Interviewer: The target is a YbgC/FadM family acyl-CoA thioesterase from Enterobacter: MDLSLKVYQNDVDWGGILYHANYLHFFDQARTEWWSDIGFAGHLFGKESLLAFAIADIHIKYISPAFLHDELTIKTRLQSLKNTSLVFKQSMWRKEICLADAESVLVCVNIHDGGQQTYLPTC

The starting minibinder is: MSEIDEEFLKALDEVEKDLDNGEDEKEVLEKIEKKLEKLIDIAEKNPGFANEYRKLARIMILRSSGKLKDAKEFIEEAKEILKQ

The predicted pose of the binder on its target:
């Protein structure tokens, strides 16, 4: 599952280089598109509960800088379960050049009851 | 049903039988998890299996949710997702 996006002025530092934190924001946007693509609206099939996944751990490798006006492709792959956590592998590309990769471990949390959020101990 | 759907359904039926025969629940779940990971990888790499990929991903999310009480409930819910 790929997300295409462009680096804009508010994404970069004074030198036109993508801020390291905005790599994480772009990876997060790509996971949001991945969730949407698989049709997950925060409920389990037949359960009616609202579910969300929060990052428990993330490893990112910054390989090369992204620049203002770069057109990026972010690839997102669901890799595996690990102790009932989801593991995502993501990579950021300018054409055929890999600029960064990340591994994210996500754990389930419960969002419920009239807009009030609660933490599920069993996730 | 596609060949991926049929293969996963067959795996679900086999582990359901194993569970009914007294196999350890943890071992049953590990078998199904490994098959699920394998089929997700195959489906992701082939654009012709986009629908199968989405169903398998939802099944993996279901497994990771902590909402199901036992392996039998997981198998039943996974079969329902495959039928979509």
């Amino acid at each position: 599952m790929d997300l295409s996006l462009k680096v804009y002025q508010n994404d970069v530092d004074w030198g036109g280089i993508l801020y390291h934190a905005n790599y994480l924001h772009f990876f997060d946007q790509a996971r949001t598109e991945w969730w949407s693509d698989i049709g997950f609206a925060g409920h389990l099939f037949g359960k009616e509960s609202l579910l969300a996944f929060a990052i428990a751990d993330i490893h990112i490798k910054y390989i090369s800088p992204a620049f203002l006006h770069d057109e990026l492709t972010i690839k997102t792959r669901l890799q595996s379960l690990k102790n009932t956590s989801l593991v995502f592998k993501q990579s950021m590309w300018r054409k055929e050049i890999c600029l960064a990769d990340a591994e994210s471990v996500l754990v389930c949390v419960n969002i419920h009851d009239g807009g009030q959020q609660t933490y599920l101990p069993t996730c | 049903m596609s060949e991926i759907d049929e293969e996963f359904l067959k795996a679900l039926d086999e582990v359901e039988k194993d569970l009914d025969n007294g196999e350890d629940e943890k071992e049953v779940l590990e078998k199904i998890e490994k098959k699920l990971e394998k089929l997700i990888d195959i489906a992701e790499k082939n654009p012709g299996f986009a629908n199968e990929y989405r169903k398998l991903a939802r099944i993996m999310i279901l497994r990771s949710s902590g909402k199901l009480k036992d392996a039998k409930e997981f198998i039943e819910e996974a079969k329902e997702i495959l039928k979509q």

Designer: All structures and outcomes here are computed, not measured.

Interviewer: In the binder, Met60 rests on the target's Leu78, Ser80, Leu81 and Leu86, Leu62 grazes its Leu44, and Lys67 meets its Leu51. After M60Q, L62Y and K67Q, how well does it bind?

Designer: Probably about as well as before, so the start remains the running best. In a shifted pose, Gln60 hydrogen-bonds to target Ser80, Tyr62 meets target Phe40, and Gln67 bonds to the backbone of target Lys47. These gains may offset lost contacts with target Leu81.

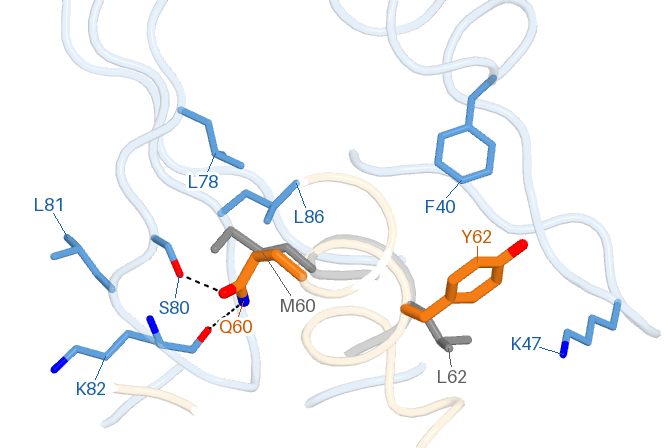
M60Q and L62Y near target Phe40, Leu78, Ser80 and Leu81, with old side chains gray, new ones orange and target residues blue. Only one of the repeated predictions is pictured each time, with dashes for its possible hydrogen bonds; some don't hold up in repeat predictions, and the text doesn't count them.

Interviewer: Binder Ser65 lightly touches target Leu51, Cys108 and Cys123. How does S65G compare with the running best?

Designer: Its predicted affinity falls short. The pose moves, and binder Tyr53 stops packing against target Trp34. Glycine's flexibility may unsettle the binder's third helix.

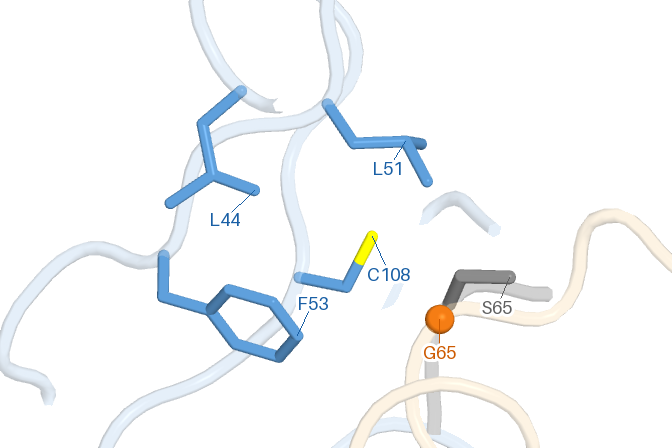
S65G beside target Leu51, Phe53 and Cys108.

Interviewer: Binder Ser64 lies against target Leu86. What is the expected outcome of S64A?

Designer: Probably unchanged binding. Ala64 adds target Phe53 and Ser85, but binder Tyr53 loses its packing with target Trp34, perhaps cancelling the gain.

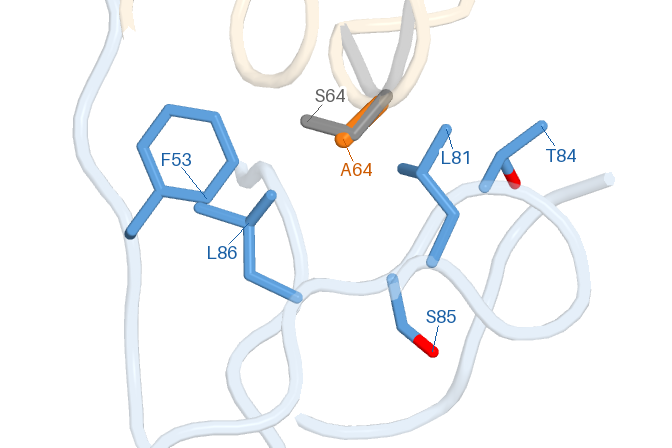
S64A beside target Phe53, Ser85 and Leu86.

Interviewer: Binder Glu37 touches target Ser80 and hydrogen-bonds to the backbone of target Leu81, while binder Ile61 sits among target Trp34, Trp35 and Phe53. Describe how the variant with E37R and I61L binds.

Designer: Far more weakly, by prediction, with no reliable pose to inspect. Either the charge reversal or the altered branching could be responsible.

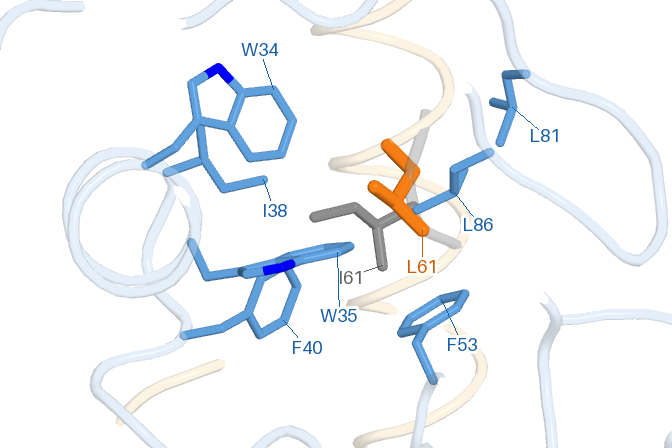
I61L among target Trp34, Trp35 and Phe53.

Interviewer: Binder Glu33, on the second helix, leans on target Leu81. How is binding after E33N?

Designer: Probably much as before. Asn33 keeps that contact, suggesting the charge is dispensable, though binder Met60 loses target Ser80.

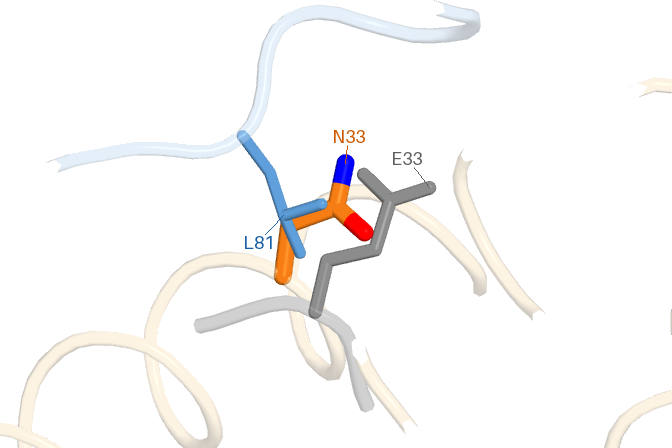
E33N beside target Leu81.

Interviewer: M60E changes the binder methionine lying against target Ser80 and the nearby leucines. How does it compare?

Designer: It is predicted to fall far short, and no dependable complex emerges. Glutamine is tolerated here alongside other mutations, so the likely problem is burying a charge among leucines.

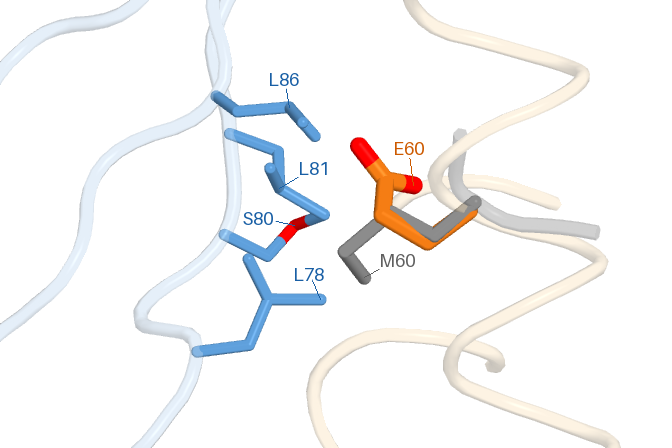
M60E near target Leu78, Ser80, Leu81 and Leu86.

Interviewer: Binder Asp18, on the first helix, has no lasting target contact, and Ser64 meets target Leu86. What should we expect from D18A with S64A?

Designer: Probably greatly diminished binding, without a trustworthy pose. Since S64A alone is neutral, suspicion falls on D18A or the combination, but the contacts offer no explanation.

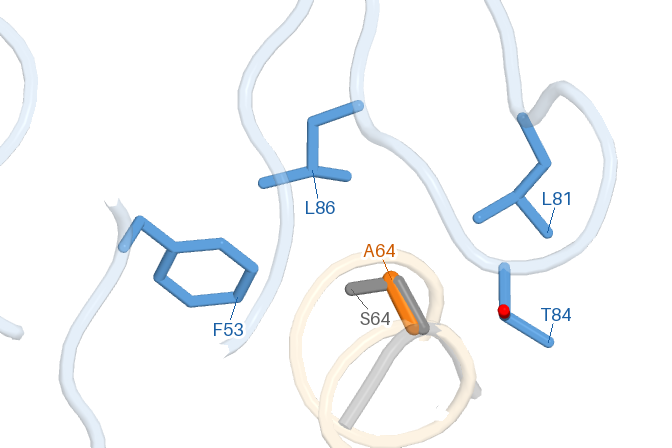
S64A near target Phe53, Leu81 and Leu86.

Interviewer: Now S64A comes with E77R, at a fourth-helix glutamate that grazes target Phe45. How does this variant bind?

Designer: More tightly in the model, making it the running best. Ala64 nestles against target Phe53 and Leu86, and binder Tyr53 gains a hydrogen bond to the backbone of target Leu78. Binder Arg77 still only grazes Phe45. Alanine plausibly suits that nonpolar spot, but the gain seems to need E77R.

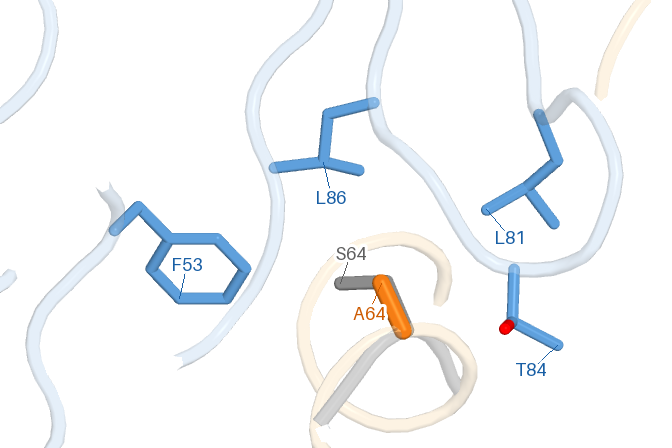
S64A with target Phe53, Thr84 and Leu86.

Interviewer: Binder Glu44 touches the target's Arg77, binder Arg63 lies on target Leu81, and the binder's own Arg77 skims target Phe45. How is binding after E44D, R63L and R77F?

Designer: Probably about the same, so none is kept. Asp44 and Leu63 retain their partners. Phe77 settles against target Phe45 as binder Leu62 leaves it, possibly an even trade.

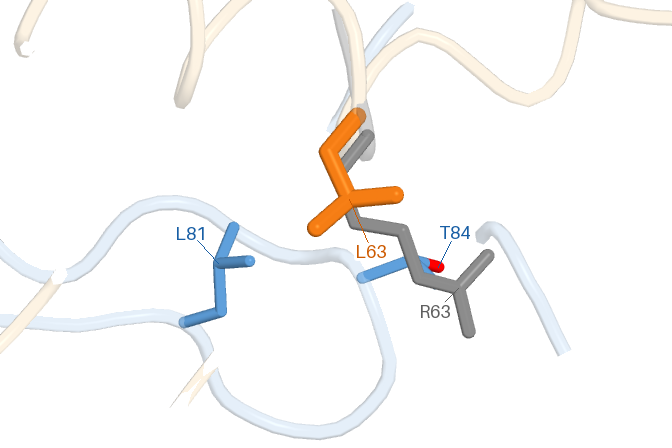
R63L beside target Leu81 and Thr84.

Interviewer: Binder Leu56, on the third helix, makes no consistent target contact. How does L56I compare?

Designer: It is predicted to outperform the running best and is carried forward. Ile56 has no steady contact either, and binder Met60 loses target Leu86, so the contacts leave this gain unexplained.

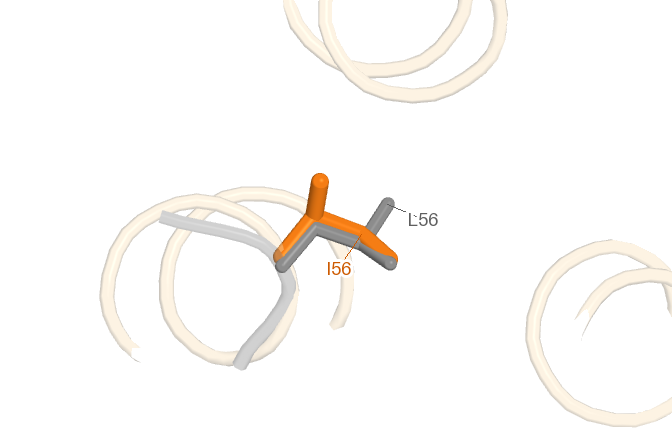
L56I, with no target residue close enough to draw.

Interviewer: Binder Glu33 rests on target Leu81, which binder Leu36 just brushes. What is expected of E33D with L36V?

Designer: Probably much poorer binding. Asp33 hardly reaches Leu81, Val36 loses touch, and binder Glu37 no longer bonds to Leu81's backbone. The shorter side chains may leave this edge unsupported.

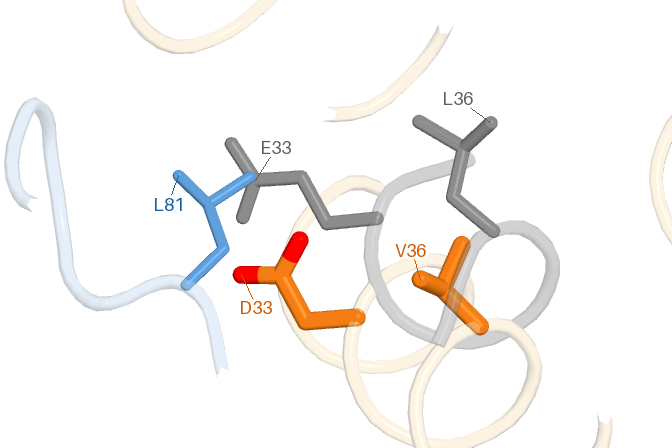
E33D and L36V beside target Leu81.

Interviewer: Binder Ile61 now contacts target Trp34, Trp35, Phe40 and Phe53. Binder Ser65 brushes target Leu51 and Cys108, and binder Arg77 rests on target Phe45. Describe binding with I61R, S65T and R77F.

Designer: It is computed to be far weaker. Arg61 loses Trp34, Thr65 makes only glancing contacts, and Phe77 has no stable partner. A charge inside the aromatic cluster is a plausible cause, though it isn't isolated.

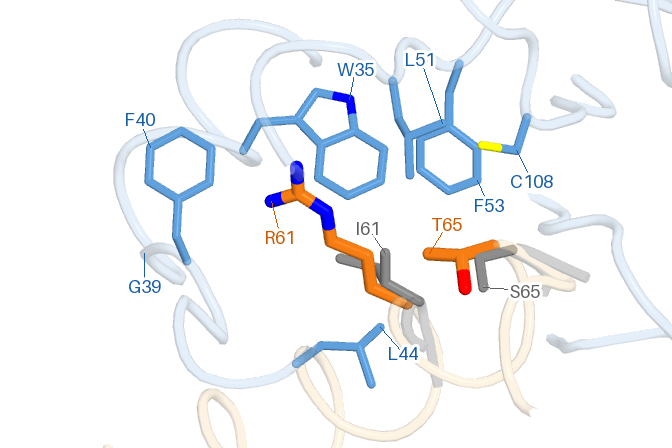
I61R and S65T near target Trp35, Phe40, Phe53 and Cys108.

Interviewer: Take binder Glu44 on target Arg77, Ile61 in that cluster, and Arg63 on target Leu81. How well does it bind after E44D, I61Y and R63A?

Designer: Probably far less well. Asp44 and Ala63 keep their partners, with Ala63 adding target Tyr119, but the pose shifts, Tyr61 loses target Trp34, and binder Glu37 loses its backbone bond. Tyrosine may be too bulky here.

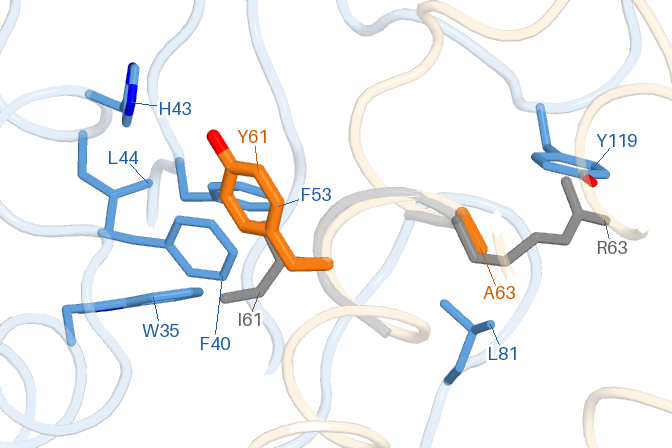
I61Y and R63A near target Trp35, Phe53, Leu81 and Tyr119.

Interviewer: E44L and I61V again change the residues facing target Arg77 and the aromatic cluster. How does that variant compare?

Designer: Its modelled affinity falls short. Leu44 still touches Arg77, while Val61 gains target Phe45 but loses Trp34 and Phe40. Binder Tyr53 also stops packing against Trp34, so poorer coverage of that ring may contribute.

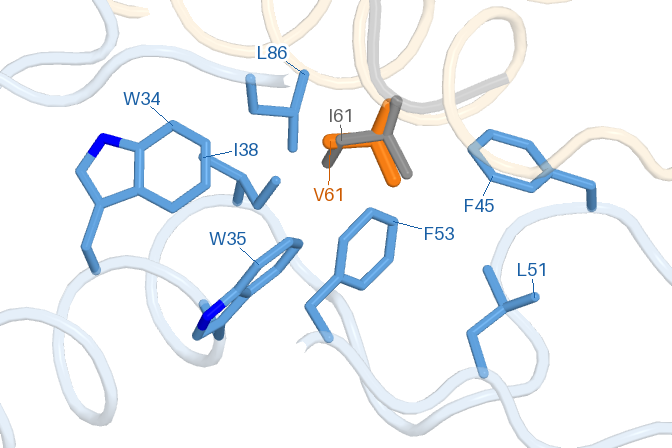
I61V among target Trp34, Trp35, Phe45 and Phe53.

Interviewer: Binder Arg63 meets target Leu81, and binder Ala64 meets target Phe53 and Leu86. What is the expected outcome of R63A with A64M?

Designer: Probably sharply diminished binding. Met64 swaps Phe53 for Leu81, while binder Ala63, Glu33 and Glu37 lose their interactions with that leucine. The longer side chain may crowd them out.

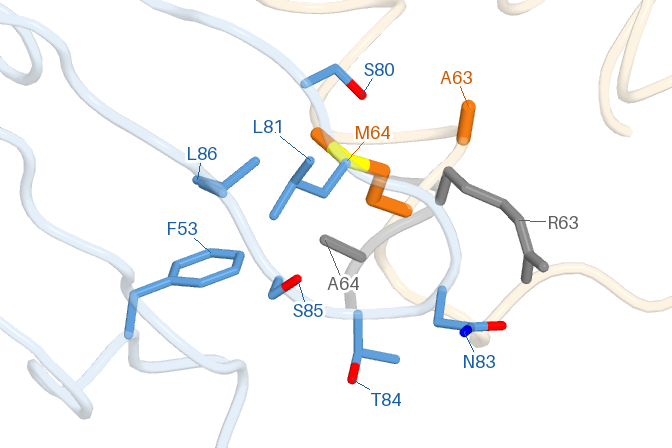
A64M and R63A near target Phe53, Leu81 and Leu86.

Interviewer: Binder Glu44 touches target Arg77, Ser65 grazes target Leu51 and Cys108, and the binder loop's Lys67 lies along Leu51. How does the variant with E44D, S65D and K67M bind?

Designer: More weakly, the prediction says. Asp65 meets Leu51 and forms a salt bridge with target Lys47, but Asp44 scarcely reaches Arg77, and Met67 only brushes target Asn110. The bridge apparently cannot repay the lost packing.

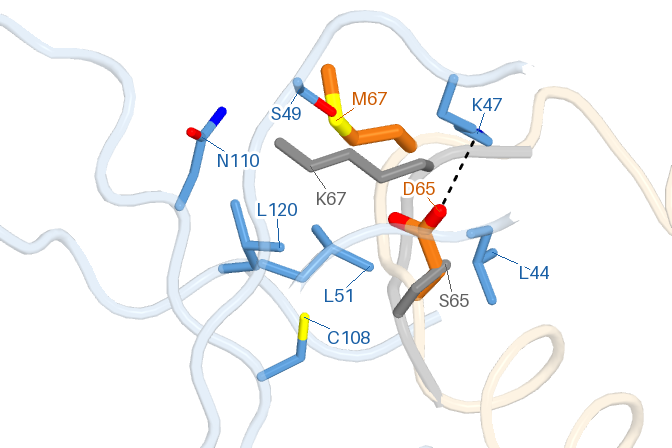
S65D and K67M near target Lys47, Leu51 and Asn110.

Interviewer: Binder Ala64 sits against target Phe53 and Leu86, and the binder's terminal Gln84 skims target Phe45. How is binding after A64Q and Q84L?

Designer: Probably far worse. Gln64 hydrogen-bonds to the backbone of target Asn83 and Ser85 but leaves Phe53, and takes binder Arg63's place on target Leu81. Leu84 has no lasting contact. As with methionine, size at position 64 is a likely problem.

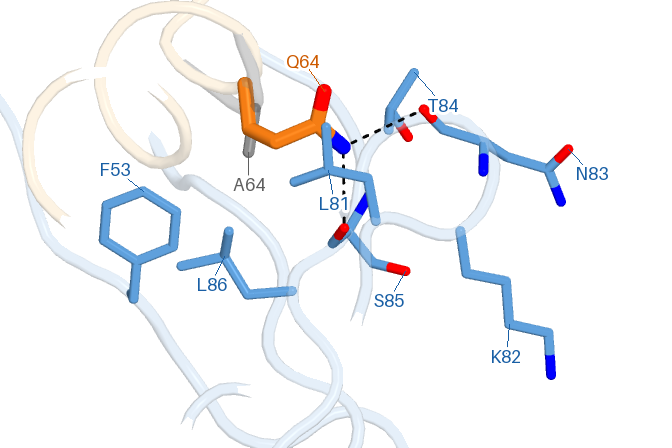
A64Q near target Phe53, Leu81, Asn83 and Ser85.

Interviewer: With binder Glu44 on target Arg77, Ile61 in the aromatic cluster and Lys67 on target Leu51, how does a variant carrying E44Y, I61V and K67R compare?

Designer: It is predicted to outperform the running best, and replaces it. Tyr44 lies against Arg77, possibly a cation–π interaction. Val61 contacts target Trp35, Phe40, Leu44 and Phe53, and Arg67 keeps Leu51 while hydrogen-bonding to target Ser49. Because I61V also appears in a losing variant, its companions probably matter, though neither is isolated.

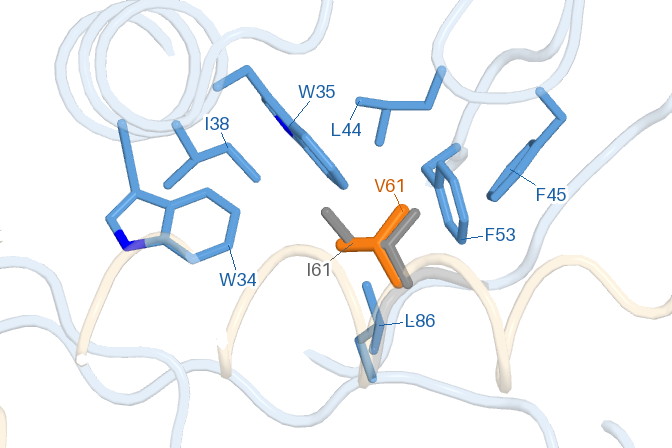
I61V among target Trp35, Leu44 and Phe53.

Interviewer: Which design is best overall?

Designer: That one, with E44Y, L56I, I61V, S64A, K67R and E77R. It has a confidently modelled interface and is predicted to bind far better than the start: MSEIDEEFLKALDEVEKDLDNGEDEKEVLEKIEKKLEKLIDIAYKNPGFANEYRKIARIMVLRASGRLKDAKEFIERAKEILKQ

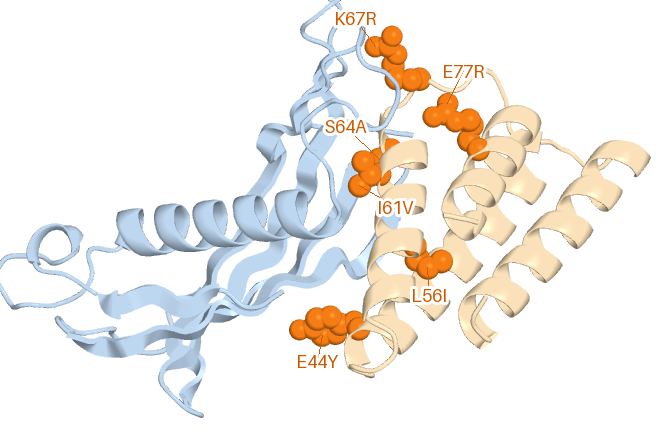
The final complex, with the target pale blue, the binder pale orange and side chains that differ from the start as orange spheres.

Interviewer: What does this target want from a binder?

Designer: The predictions favor a compact, nonpolar face on the binder's third helix: Ala57 against target Trp34 and Ile38, Met60 among the target's leucines, isoleucine or valine at 61 in the aromatic cluster, and a small residue at 64. Polar contacts border it, with binder Tyr53 bonding to target Trp34 and binder Arg54 pairing with target Asp37.

They also favor keeping target Leu81 surrounded by binder positions 33, 37 and 63. Losing Glu37's backbone bond usually accompanies a large predicted drop. At the edges, binder Tyr44 and Arg67 do well together with Val61.

The predictions argue against charge at 60 and glycine at 65. Less directly, since those mutations come in groups, they disfavor large or charged residues at 61, long side chains at 64, and shortening 33 and 36 together.